Designing a minibinder against the flavin prenyltransferase UbiX

The binder covers a largely hydrophobic surface of UbiX from Methanocaldococcus jannaschii. This surface runs from one helix, across a short strand and a proline-rich loop, to a second helix, with aromatic and charged side chains along its margins.

Target sequence: MKIIVCITGASGVIYAKRLLEVLKDRAEVNLIISNSAKKIIKEELDIDWKEIKKLATDYYENDDFFSPLASGSNKFDAVVVVPCSMKTLSAIANGYSANLIVRVCDIALKERRKLIIMPREMPFNSIHLENMLKLSNLGAIVMPPIPAFYNKPKNVNDIINFVVGRVLDILGIDNSLFKRWGTV

Starting binder sequence: SNEEKIQLIFDLGLSGIGEITKEELKEEYEALMANPDFDPEDKRMIRLIYELALVQMDKLGPIFNQ

Modelled complex:
């Protein structure tokens, strides 16, 4: 399975780090990190973004339009945008292909490949919700990083594992990161 | 607050997929739309959240429901 993981400038880069950790040795991962996301990785995780890069199979710069990823002939199974900033959400929803992240999302929509978007903002406004609904109607999976209450998370890791585990379920990757509804 | 109630239906609709039904979500939606304290912009947001949740339930329900 070949997955493109895109990290954009919103709170919640820990979800991306955890996703990359659990995908290691389970999928071929091509990683794109926006310049604003590199700063947030330092601010939220207190590590250099190059530590995140090491978790992926290959890394590509967001401004590299000559990347193999920019071609519709590039074969991939899914794109995951985690977290997705409102800037990136808007660009995807309106076909404004200004960088490699938005380009690979556009390819996923055109080719009917799996596109998972994890929008993060608080509070949302009507513009944000309209963009989410538009993308959902175009075939994207809109899955904000919200924990479920039924599993009674005891710590931050339980919250992170729930969110990431649901992404793995959508990708069709077997996992036991969280307790599923009705299983005990 | 009204923001907290709007955030709650967003969380319920988007994180509750696989554990709540469309009927249960509709009940929450209708209760919020009947609340006179919400202005037209709040009701627009609640409607957009409800529509988004319904579309996502159709996509993700089969995956999360076993």
């Amino acid at each position: 399975m070949k997955i493109i993981v895109c990290i954009t400038g919103a709170s919640g880069v820990i979800y991306a780090k955890r996703l990359l950790e659990v995908l290691k040795d389970r999928a071929e991962v091509n990683l794109i990190i926006s310049n604003s996301a590199k700063k947030i990785i330092k601010e939220e995780l207190d590590i250099d973004w190059k530590e995140i890069k090491k978790l992926a199979t290959d890394y590509y710069e967001n401004d590299d339009f000559f990347s193999p990823l920019a071609s519709g002939s590039n074969k991939f199974d899914a794109v995951v945008v985690v977290p997705c900033s409102m800037k990136t959400l808007s660009a995807i929803a309106n076909g404004y292909s200004a960088n490699l992240i938005v380009r690979v999302c556009d390819i996923a929509l055109k080719e009917r490949r799996k596109l998972i978007i994890m929008p993060r903002e608080m509070p949302f406004n009507s513009i944000h919700l309209e963009n989410m609904l538009k993308l959902s109607n175009l075939g994207a999976i809109v899955m904000p990083p919200i924990p479920a209450f039924y599993n009674k998370p005891k710590n931050v890791n339980d919250i992170i594992n729930f969110v990431v585990g649901r992404v793995l379920d959508i990708l069709g990757i077997d996992n036991s990161l969280f307790k599923r509804w009705g299983t005990v | 607050s009204n923001e907290e109630k709007i955030q709650l239906i967003f969380d319920l609709g988007l994180s509750g997929i696989g554990e709540i039904t469309k009927e249960e979500l509709k009940e929450e939606y209708e209760a919020l739309m009947a609340n006179p304290d919400f202005d037209p912009e709040d009701k627009r947001m609640i409607r957009l959240i409800y529509e988004l949740a319904l579309v996502q339930m159709d996509k993700l329900g089969p995956i999360f429901n076993q």

All structures and binding effects described here are computed, and none has been measured. Binder positions run from 1 to 66, and every higher number below belongs to the target. Each variant is built on, and compared with, the best design so far, called the parent sequence.

1. Problem: Binder E3 only grazes target P123, while E19, in a binder loop, lies against Y150 and W181. What do E3→Q and E19→F do? Solution: Predicted affinity increases, and both replacements are kept. Q3 settles against P123, and F19 reaches F162 as well as Y150 and W181. A phenyl ring probably suits this aromatic cluster better than a carboxylate, though either replacement could supply the gain.

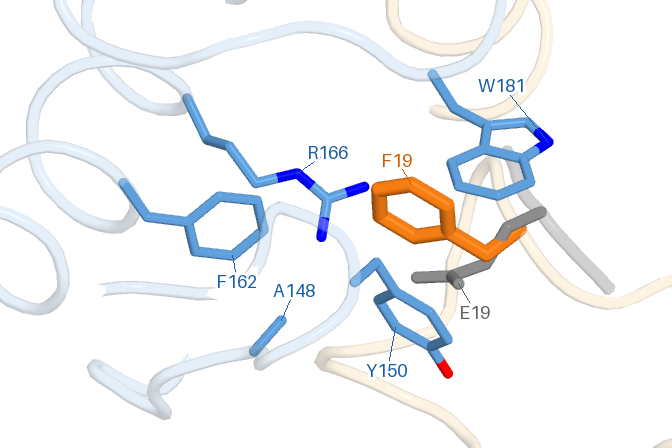
E19→F near target Y150, F162 and W181, with the old side chain gray, the new one orange and target residues blue. In every panel, a dashed line is a polar contact in that particular model; the discussion ignores those that don't recur across predictions.

2. Problem: In binder helix 3, L52 touches M132, L133 and V142, while K59 meets G139 and hydrogen-bonds to the backbone of S136 and A140. How do L52→I and K59→R fare? Solution: The variant ranks slightly better and becomes the parent sequence. I52 trades V142 for L129, and R59 keeps lysine's contacts while adding I141. A closer fit at either position may explain the gain.

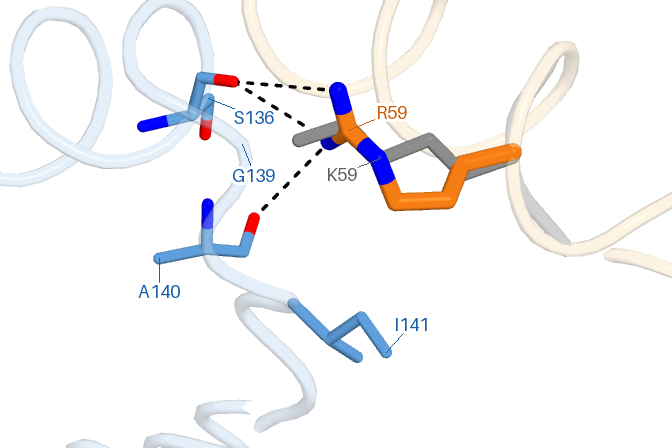
K59→R beside target S136, G139, A140 and I141.

3. Problem: Binder R44 hydrogen-bonds to S126 and forms a salt bridge with E130, and E51 rests on L133. What follows from R44→K and E51→V? Solution: Computed binding goes down sharply, so the parent sequence stays. V51 still meets L133, and K44 retains the salt bridge but loses S126. Arginine's broad tip may span both partners as lysine cannot, although valine could share the blame.

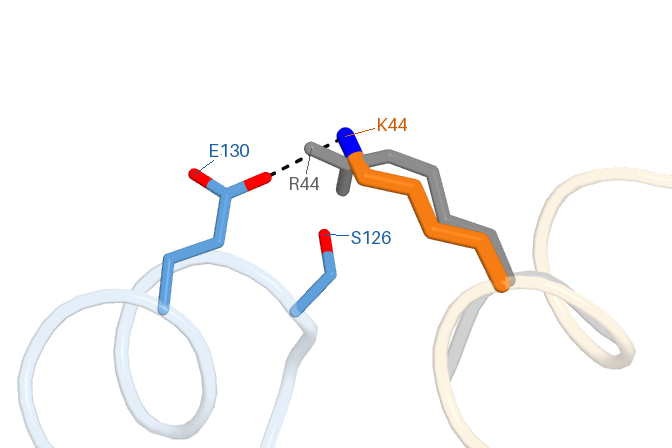
R44→K with target S126 and E130.

4. Problem: Binder S15 touches I146 and bonds through its backbone to R166, while F19 sits among A148, Y150, F162 and W181. What happens with S15→L and F19→I? Solution: The modelled interface deteriorates, and neither is kept. L15 holds the backbone bond but shifts from I146 to P147, A148 and F162. I19 reaches only Y150 and W181, suggesting that it fills the aromatic site less well than a ring.

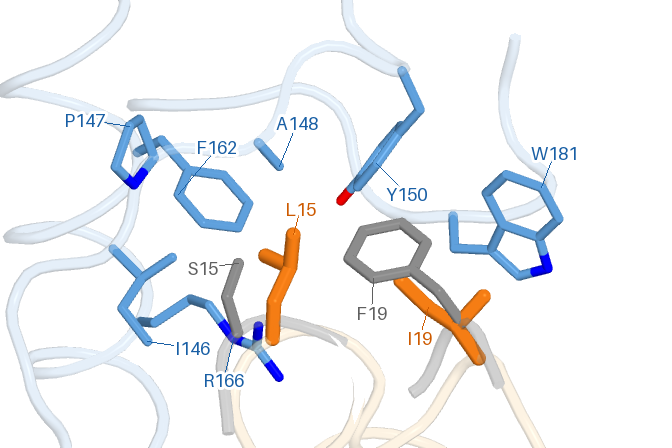
S15→L and F19→I among target I146, P147, A148, Y150, F162 and W181.

5. Problem: Binder Q7 lies against M122 and F124, and E51 against L133. What is the effect of Q7→N with E51→F? Solution: The pair is predicted to diminish binding greatly and is discarded. N7 has no lasting contact, and F51 finds no partner beyond L133. Binder F10 also slips off L129 and M132, a hydrophobic loss that may matter more than the contacts at position 7.

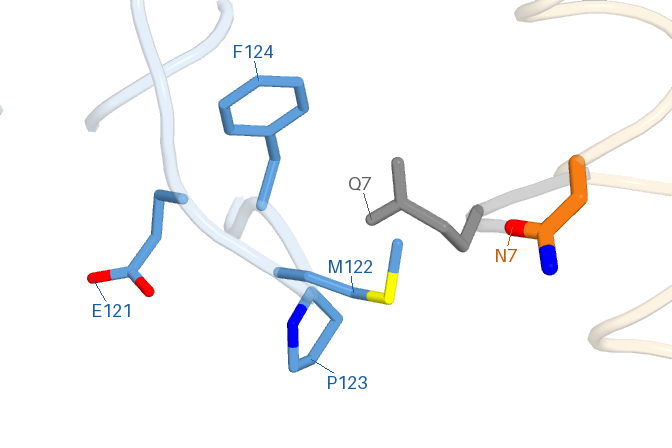
Q7→N near target M122, P123 and F124.

6. Problem: Binder Q3 touches P123, while R59 lies on G139 and I141 and bonds to the backbone of S136 and A140. Where do Q3→E and R59→L lead? Solution: Predicted affinity decreases steeply, leaving the parent sequence in place. E3 lets go of P123. L59 still meets G139 and I141, but its side chain cannot donate hydrogen bonds, plausibly a substantial part of the combined cost.

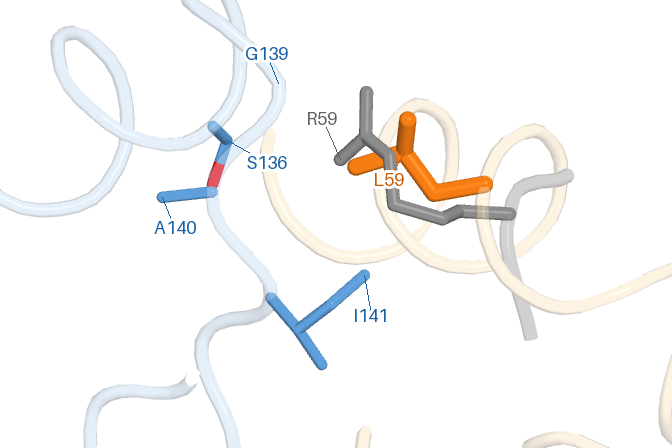
R59→L beside target S136, G139, A140 and I141.

7. Problem: Binder Q7 contacts M122 and F124, E51 contacts L133, and G61 has no stable target partner. What comes of Q7→D, E51→K and G61→T? Solution: Computed binding goes up slightly, and all three are carried forward. K51 stays on L133, while neither D7 nor T61 engages the target consistently. The contacts do not explain the gain.

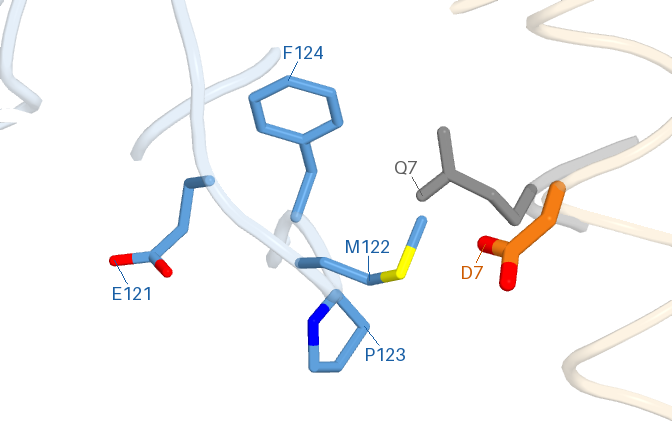
Q7→D near target M122, P123 and F124.

8. Problem: Binder R59 bonds to the backbone of S136 and A140, and F64 leans on R166, D169 and I170. How do R59→Y and F64→W compare? Solution: The variant ranks about level and is not adopted. Y59 keeps the S136 bond but loses that to A140, while W64 adds M143 and a hydrogen bond to the R166 backbone. Gains and losses may cancel.

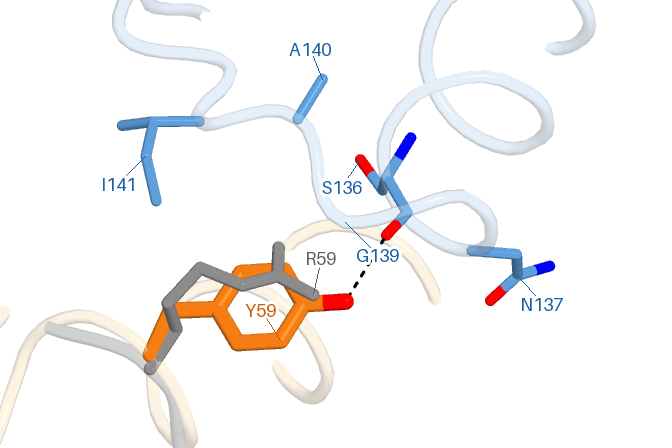
R59→Y with target S136, G139, A140 and I141.

9. Problem: Binder M45 covers N125, S126 and L129, whereas N65 makes no persistent contact. What do M45→Q and N65→Q bring? Solution: This variant ranks worse and is dropped. Q45 loses N125, Q65 remains unengaged, and binder Q56 and R59 both leave I141. These small shifts may add up, but neither replacement can be singled out.

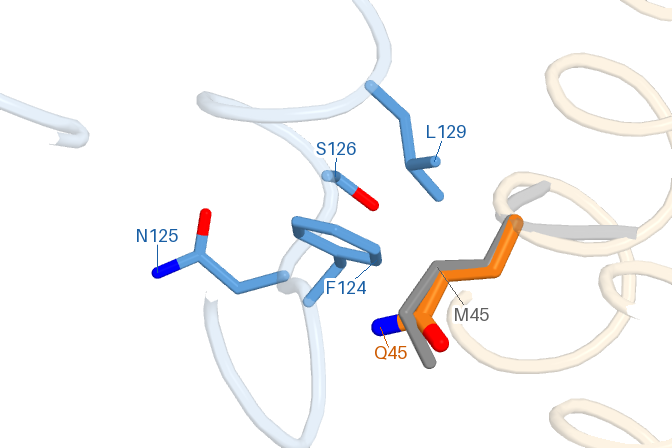
M45→Q near target N125, S126 and L129.

10. Problem: Binder P40 has no regular target partner, and V55 touches S136. What results from P40→A and V55→I? Solution: Predicted affinity is essentially unchanged, and the parent sequence is retained. A40 stays off the target and I55 still meets only S136, so its extra carbon apparently adds little.

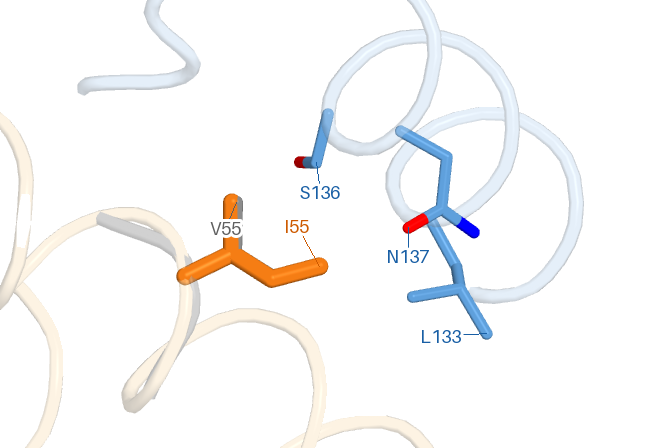
V55→I beside target L133, S136 and N137.

11. Problem: Binder F19 nestles against Y150, F162 and W181, and R59 adjoins G139 and I141 while bonding to the target backbone. What about F19→K with R59→K? Solution: The modelled interface deteriorates severely, and both are set aside. K19 loses F162, K59 loses I141, and binder F10 leaves L129 and M132. Since K59 serves in earlier parent sequences, a charge in the aromatic cluster is the likelier cause.

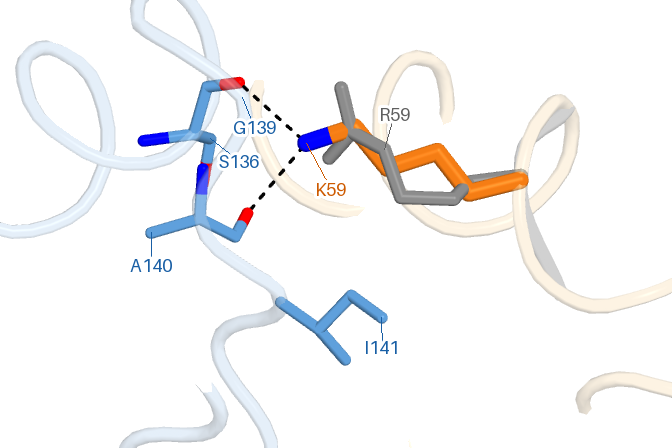
R59→K with target S136, G139, A140 and I141.

12. Problem: Binder I52 sits on L129, M132 and L133, while Q56 touches I141 and V142 and bonds to S136 and the A140 backbone. How does the design respond to I52→E and Q56→M? Solution: It ranks far worse and is not kept. The binder can no longer be placed reliably, so its new contacts are unknown. Putting a charge on a hydrophobic patch and removing glutamine's hydrogen bonds could both contribute.

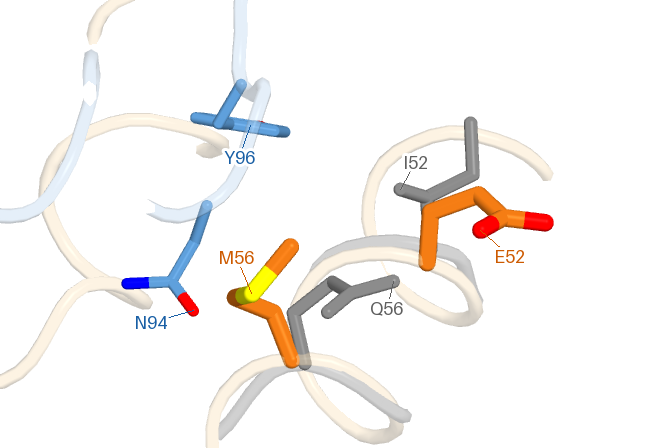
I52→E and Q56→M near target N94 and Y96, with the old binder superimposed on the new pose.

13. Problem: Binder F19 contacts Y150, F162 and W181, and K51 contacts L133. What do F19→R and K51→E change? Solution: Computed binding goes down a long way, and the parent sequence stands. E51 keeps L133, but R19 holds only W181. Earlier parent sequences accommodate E51, which points toward the missing ring as the main cost.

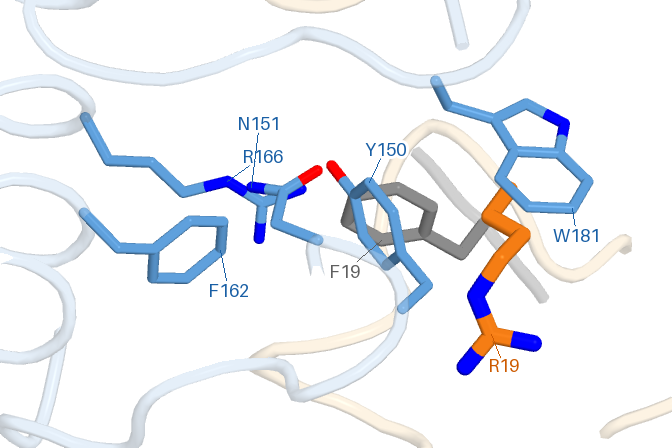
F19→R among target Y150, F162, R166 and W181.

14. Problem: Binder G13 lacks a consistent target contact, while M45 lies over N125, S126 and L129. What happens with G13→W and M45→Q? Solution: Predicted affinity holds about steady, and neither is adopted. W13 finds no stable partner, and Q45 preserves methionine's contacts. Glutamine thus seems tolerable here, unlike in variant 9, unless tryptophan masks a cost.

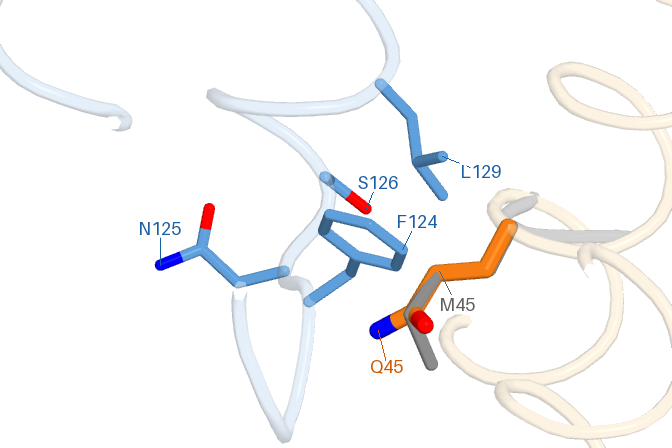
M45→Q with target F124, N125, S126 and L129.

The best design is variant 7, which ranks far better than the start and has a confidently predicted interface. It carries E3→Q, Q7→D, E19→F, E51→K, L52→I, K59→R and G61→T.

Final binder sequence: SNQEKIDLIFDLGLSGIGFITKEELKEEYEALMANPDFDPEDKRMIRLIYKIALVQMDRLTPIFNQ

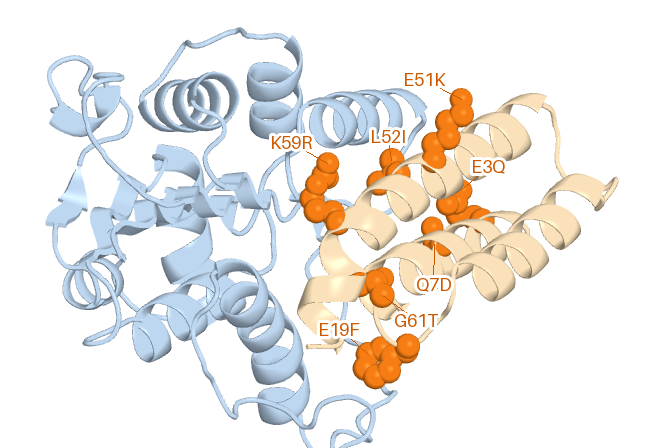
The final complex, with the target pale blue, the binder pale orange and side chains that differ from the start as orange spheres.

The predictions favor a hydrophobic centre, with binder F10, L48 and I52 around target L129, and an aromatic ring at binder position 19 against Y150, F162 and W181. Another ring, at position 64, covers R166, D169 and I170. They also favor long hydrogen-bond donors on the binder: R44 facing S126 and E130, and Q56 and R59 facing S136 and the A140 backbone. Binder positions 13, 40 and 55 appear more forgiving.

Because replacements come in combinations, the warnings are inferences. The predictions argue against a charged or aliphatic residue at binder position 19, an acid at 52, lysine at 44, and nonpolar side chains at 56 or 59. Valine and phenylalanine at 51 appear only in variants that rank far worse.